Substitutions in a minibinder against a bacterial DUF1330 protein

The target is a bacterial DUF1330 domain-containing protein.

Target sequence: MPAYIVFMREKTLDPSELETYWEKVKGTLDGHQLKVLAAYGKHLTLEGPAVEGVVIAEFPTFAEASDWYESPAYQQAAQHRHNGAIYRGLIVEGL

Starting binder sequence: SEVERFIREIEREMSPDVRTEFRRLLDEFYEGVAEEPDERRGANLWFWFMLELFAVLKEKGAPKEIRHKLMELLTGGRADEILERARERARR

Predicted structure:
């Protein structure tokens, strides 16, 4: 069963910290079979807070997505994402 | 387009070395789009291009102000406009 990670950036707080996040996150994805389905394209917020941009990525399984997100390498990179922006994120299993 | 005009304005603020690398990465992205038979994979091409672009610009010493202008432009919901432009170029 594929799984989807959805990251919605609600507000940028520190662009330099976001750059550090992107610099570090690239290495955390090595060896993972992800496919990015949407990356900062046209979007429309229907309900709730507006967002600046959206990334949707598909992983082969929910466990693969969860293992990546919880990995020490990703969590270290993610500190910079938390410092750099307000996000809403989730993993959802597909069919 | 407005996005292309804004990119050109930012390019004029780049040093020659940075501008050369920026254009090289853009060309690689355009070629990748041209070689990809499944248009639904465009977001994947864009995502990896973006990560590489910001890493290279920082490594080459592009000023912070230029990098942040590009971040706002490229991650603010307009990636589909740039991707469509790449596809128009590939159809020529």
């Amino acid at each position: 069963m594929p799984a989807y990670i959805v990251f919605m950036r609600e507000k940028t707080l520190d662009p330099s910290e976001l750059e550090t996040y992107w610099e570090k996150v690239k290495g955390t994805l090595d060896g993972h079979q992800l496919k990015v389905l949407a990356a900062y394209g046209k979007h429309l917020t229907l309900e709730g807070p507006a967002v600046e941009g959206v990334v949707i990525a598909e992983f082969p399984t929910f466990a693969e997505a969860s293992d990546w997100y919880e990995s020490p390498a990703y969590q270290q990179a993610a500190q910079h994402r938390h410092n750099g922006a307000i996000y809403r994120g989730l993993i959802v299993e597909g069919l | 387009s407005e996005v292309e005009r804004f990119i050109r304005e930012i390019e004029r603020e780049m040093s020659p070395d940075v501008r050369t690398e920026f254009r090289r990465l853009l060309d690689e992205f355009y070629e990748g789009v041209a070689e990809e038979p499944d248009e639904r994979r465009g977001a994947n091409l864009w995502f990896w291009f973006m990560l590489e672009l910001f890493a290279v610009l920082k490594e080459k010493g592009a000023p912070k102000e230029i990098r942040h202008k590009l971040m706002e432009l490229l991650t603010g919901g307009r990636a589909d406009e740039i991707l469509e432009r790449a596809r128009e170029r590939a159809r020529r």

All structures and outcomes here are a structural model's predictions, plausible but untested by experiment.

Trial 1 changes the binder's W to F at position 46 and L to N at position 74, and the variant ranks far lower than the starting sequence. The smaller ring at 46 only grazes the target's A39, while N74 brings a polar amide against the target's W22 and Y40. Either reduced packing or a partly buried amide could be responsible.

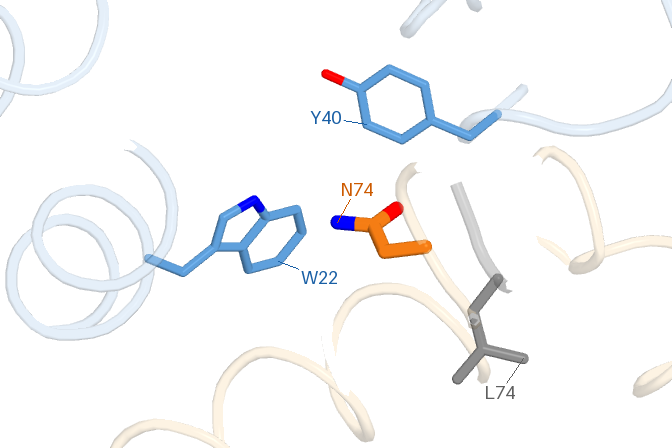
L to N at position 74 near target W22 and Y40, with the old side chain gray, the new one orange and target residues blue. These views use one predicted model apiece and draw its polar contacts as dashes; the discussion ignores those that don't recur across predictions.

Trial 2, A to F at position 43 and A to T at position 79, leaves the rank about the same. F43 extends its contacts beyond the target's V36, L37 and A38 to A39 and G41. T79 trades packing against target Y40 for hydrogen bonds to the nearby backbone. Neither substitution is kept.

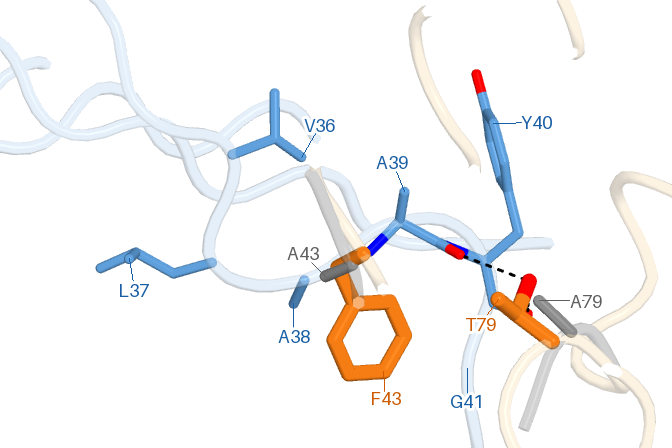
A to F at position 43 and A to T at position 79, beside target V36 through G41.

Trial 3 combines G to A at position 32, A to P at position 43 and M to Q at position 71. It ranks higher and becomes the parent sequence, the basis for further comparison. A32 lies off the interface, and P43 keeps alanine's contacts with target V36 through A38. Q71 gives up target P15 and L18 but stays against W22 and hydrogen-bonds to E19. Alanine within a helix and proline near the start of one may steady the binder, though no substitution can be credited alone.

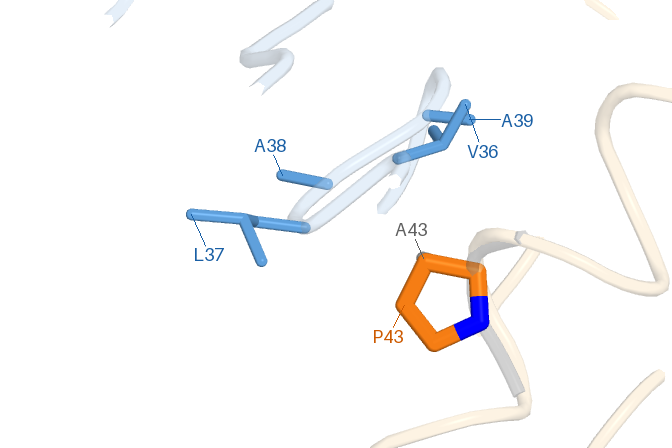
A to P at position 43, beside target V36 through A39.

Trial 4 makes L to H at position 51, E to R at position 52 and D to E at position 80, and ranks far lower. L51 fits against W22, V25 and K26 on a target helix, whereas the more polar histidine retains only W22. Reversing the charge at 52 removes a salt bridge to target K26. E80 preserves aspartate's contacts, so the other two are likelier causes.

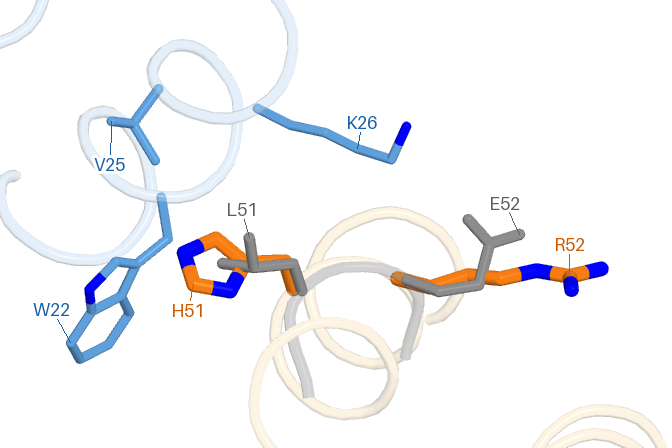
L to H at position 51 and E to R at position 52, with target W22, V25 and K26.

With M to I at position 50 and L to F at position 74, trial 5 ranks higher and supplies the new parent sequence. The direct contacts do not explain why: residue 50 still rests against target Y40, and residue 74 still only brushes it. The fit may shift subtly, since binder F47 exchanges target A39 for V55, and binder Q71 now hydrogen-bonds to the backbone of target P15.

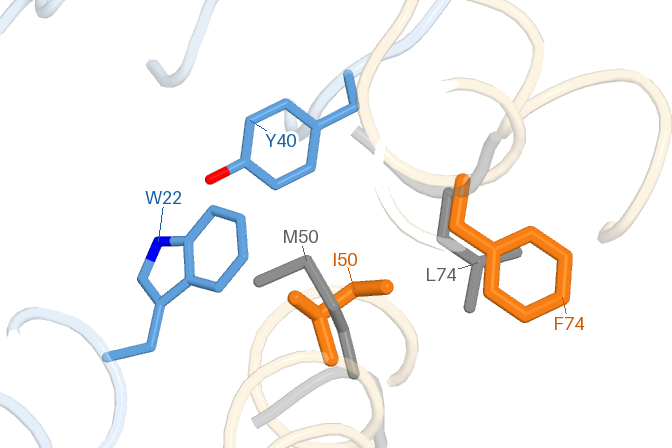
M to I at position 50 and L to F at position 74, near target W22 and Y40.

Trial 6, F to I at position 47 and D to Y at position 80, ranks far lower. The F47 ring spans the target's hydrophobic L29, V36 and V55, but the shorter isoleucine meets A39 and Y40 instead. Y80 loses aspartate's hydrogen bond to the backbone of target K42. Both losses may matter.

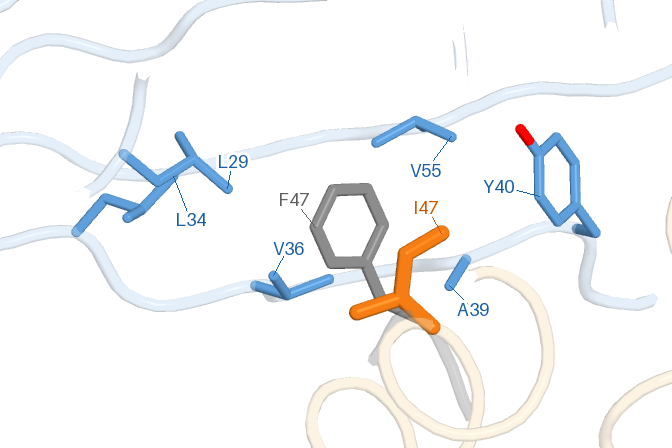
F to I at position 47, among target L29, V36, A39, Y40 and V55.

Trial 7 introduces F to H at position 54, Q to L at position 71 and G to A at position 77. The result ranks lower. H54 leaves target W22 for E19 and E23, and the leucine side chain cannot hydrogen-bond to target P15. In the binder's loop, A77 keeps the backbone bond to target Y40 but loses the one to K42, perhaps because that geometry needs glycine's flexibility.

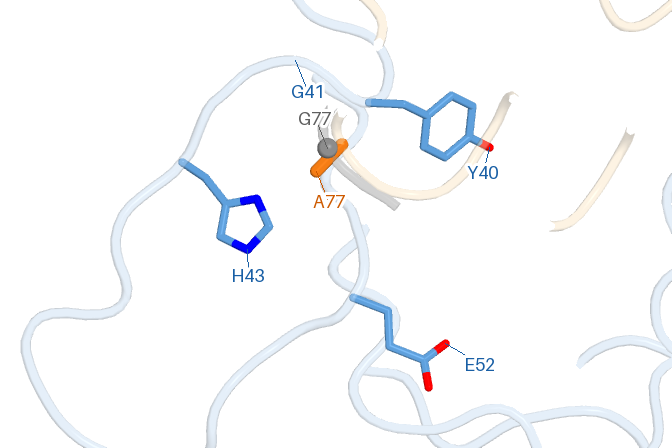
G to A at position 77, near target Y40, G41 and H43.

In trial 8, P to A at position 43 and A to Q at position 79 lower the rank. A43 loses touch with target V36, and Q79 keeps its backbone bond to target Y40 without packing against it. T79 also lost that packing in trial 2 at no net cost, so removing proline may contribute here.

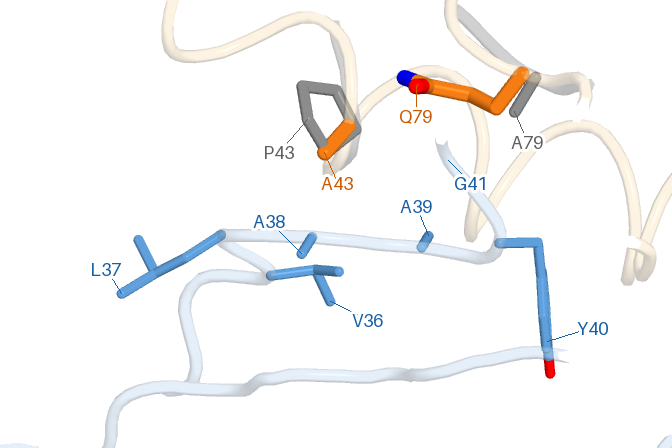
P to A at position 43 and A to Q at position 79, along target V36 through G41.

Trial 9 pairs Q to Y at position 71 with T to W at position 75 and ranks far lower. Y71 retains target W22 but loses P15 and L18. W75 keeps the backbone hydrogen bond to target R9 but lacks the one from threonine's hydroxyl. Two large rings probably fit poorly where smaller polar groups made specific bonds.

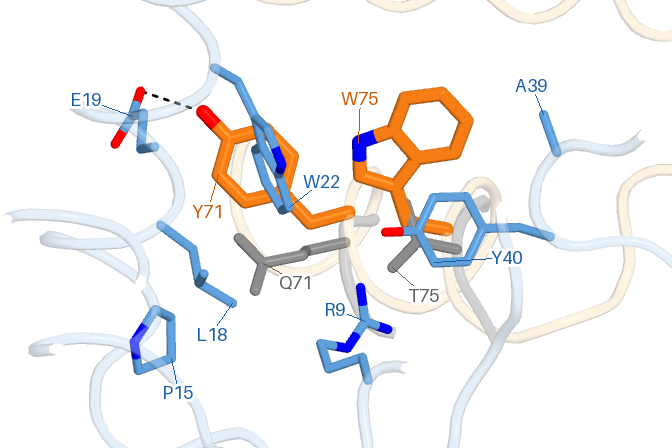
Q to Y at position 71 and T to W at position 75, with target R9, P15, L18 and W22.

Trial 10 changes F to V at position 47, K to W at position 58 and H to T at position 68. This variant ranks far lower and cannot be placed reliably on the target, so its contacts are unknown. It gives up the ring that reached target L29, V36 and V55, the charge that paired with E23, and the histidine that bonded to S16.

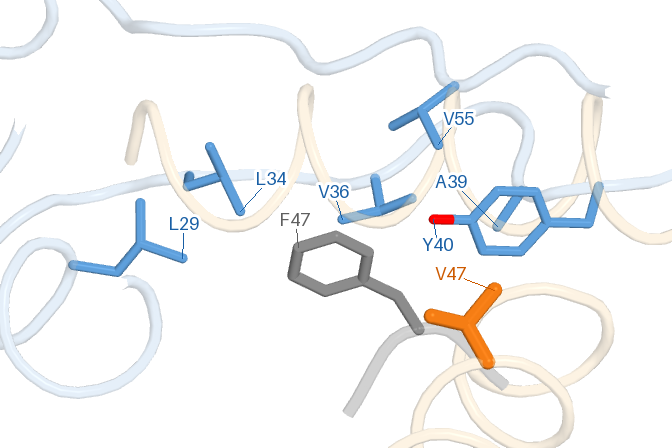
F to V at position 47, overlaid on the parent's pose, with target L29, V36 and V55.

Trial 11 brings Q to P at position 71, A to N at position 79 and D to R at position 80, and ranks far lower. The binding arrangement is too uncertain to interpret. Unlike P43, this proline falls well inside a helix, where it could disrupt backbone hydrogen bonding.

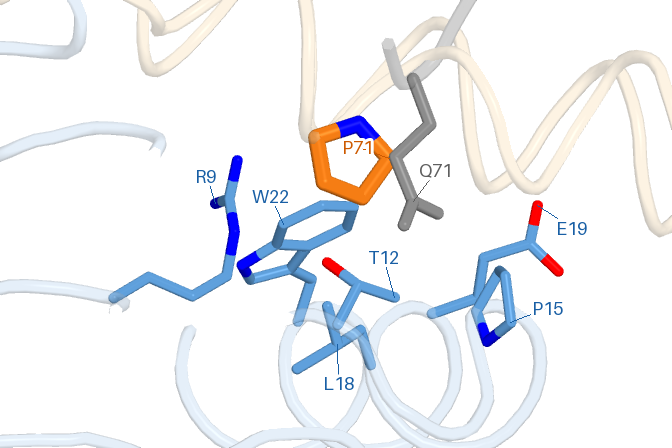
Q to P at position 71, overlaid on the parent's pose, with target P15, L18 and W22.

In trial 12, P to I at position 43, K to S at position 64 and A to R at position 79 give a far lower rank. I43 loses target L37, while S64 gives up only a glancing contact with S16. R79 shifts from target Y40 to A39 and G41, and binder G77, R78 and D80 lose hydrogen bonds to target Y40 or K42. The long arginine may displace this whole segment.

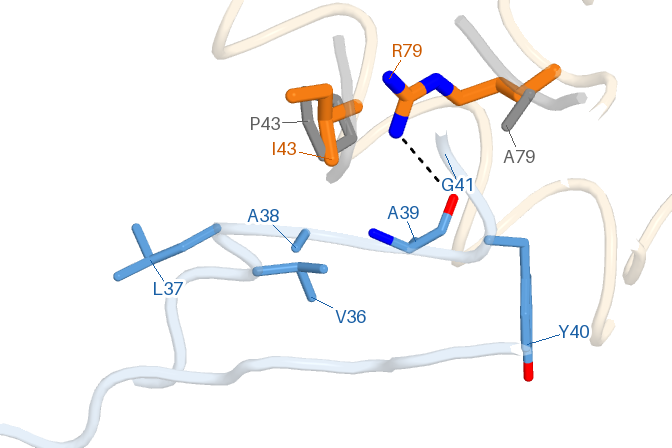
P to I at position 43 and A to R at position 79, beside target V36 through G41.

Trial 13 makes L to N at position 51, T to H at position 75 and R to G at position 78. It ranks far lower. Polar N51 scarcely reaches target W22 and V25, H75 lacks threonine's side-chain bond to R9, and G78 loses the backbone bond to Y40. As in trial 4, a polar residue seems a poor match for the surface under position 51.

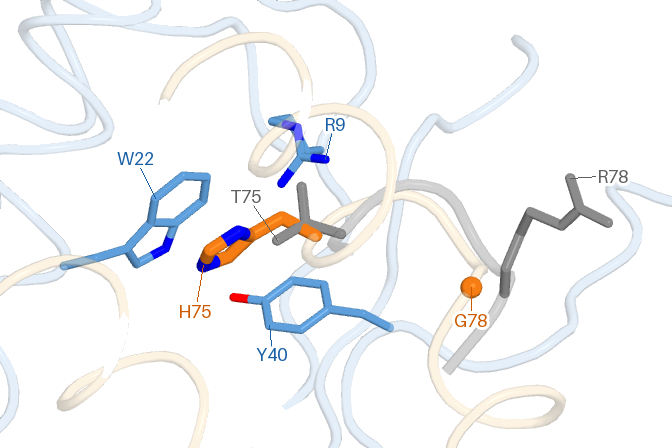
T to H at position 75 and R to G at position 78, with target R9, W22 and Y40.

Trial 14, with F to L at position 54, K to I at position 58 and G to N at position 77, ranks far lower. L54 still meets target W22, but uncharged I58 cannot form the salt bridge to E23. N77 gains a hydrogen bond to target H43 while losing its backbone bonds to Y40 and K42, again suggesting that the loop suits glycine.

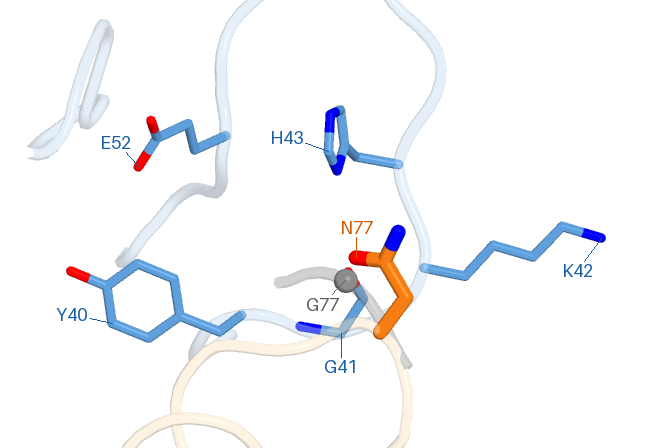
G to N at position 77, near target Y40 through H43.

For trial 15, R to Y at position 67 and Q to N at position 71, the rank is far lower. Y67 touches target E19 without arginine's salt bridge. N71, one methylene shorter than glutamine, bonds to target T12 and leaves P15, L18 and W22, so reach may matter as much as the amide.

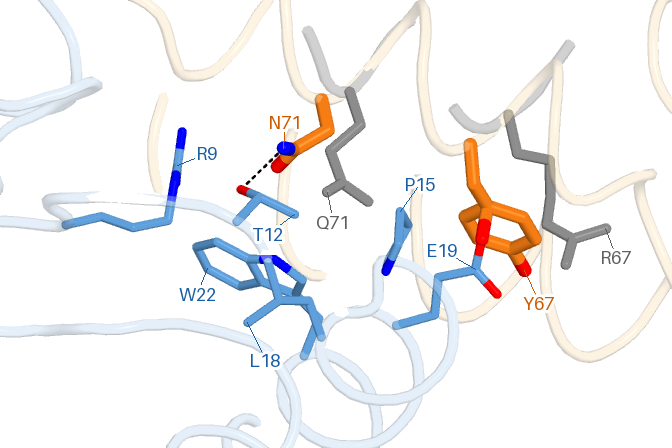
R to Y at position 67 and Q to N at position 71, with target T12, P15, E19 and W22.

Trial 16 changes T to Y at position 75 and D to H at position 80, and ranks lower. Y75 still lies against target W22 and Y40 but loses the side-chain bond to R9, as tryptophan and histidine did. H80 makes no lasting contact, whereas aspartate engaged target G41 and K42.

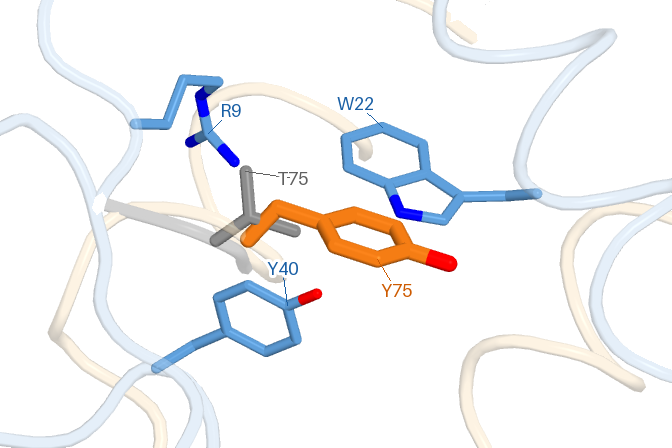
T to Y at position 75, with target R9, W22 and Y40.

The best design overall is the parent sequence from trial 5, which carries A32, P43, I50, Q71 and F74. It ranks higher than the start, and its interface is predicted with confidence.

Final sequence: SEVERFIREIEREMSPDVRTEFRRLLDEFYEAVAEEPDERRGPNLWFWFILELFAVLKEKGAPKEIRHKLQELFTGGRADEILERARERARR

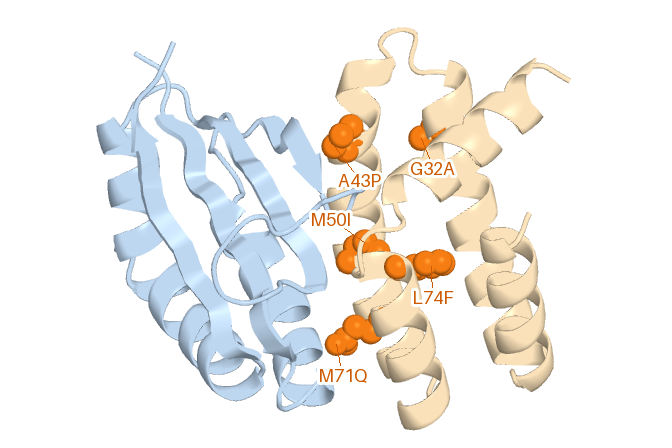
The final complex, with the target pale blue, the binder pale orange and side chains that differ from the start as orange spheres.

Because every trial combines substitutions, preferences at single positions are inferences. The predictions favor a hydrophobic face on the binder's third helix: P43 against target V36 through A38, an aromatic F47 reaching L29, V36 and V55, I50 against Y40, and L51 and F54 around W22. Beside that face, they favor positive charges at binder positions 58 and 67, opposite target E23 and E19. Glutamine at 71 and threonine at 75 supply hydrogen bonds to target P15 and R9. The binder's segment from 77 to 80 bonds to the backbone of target Y40 and K42, and fares best with glycine at 77, a small residue at 79 and aspartate at 80. The predictions disfavor smaller side chains at 47, polar ones at 51, rings at 75, proline inside the fourth helix, and loss of the salt bridges to target E19 and E23.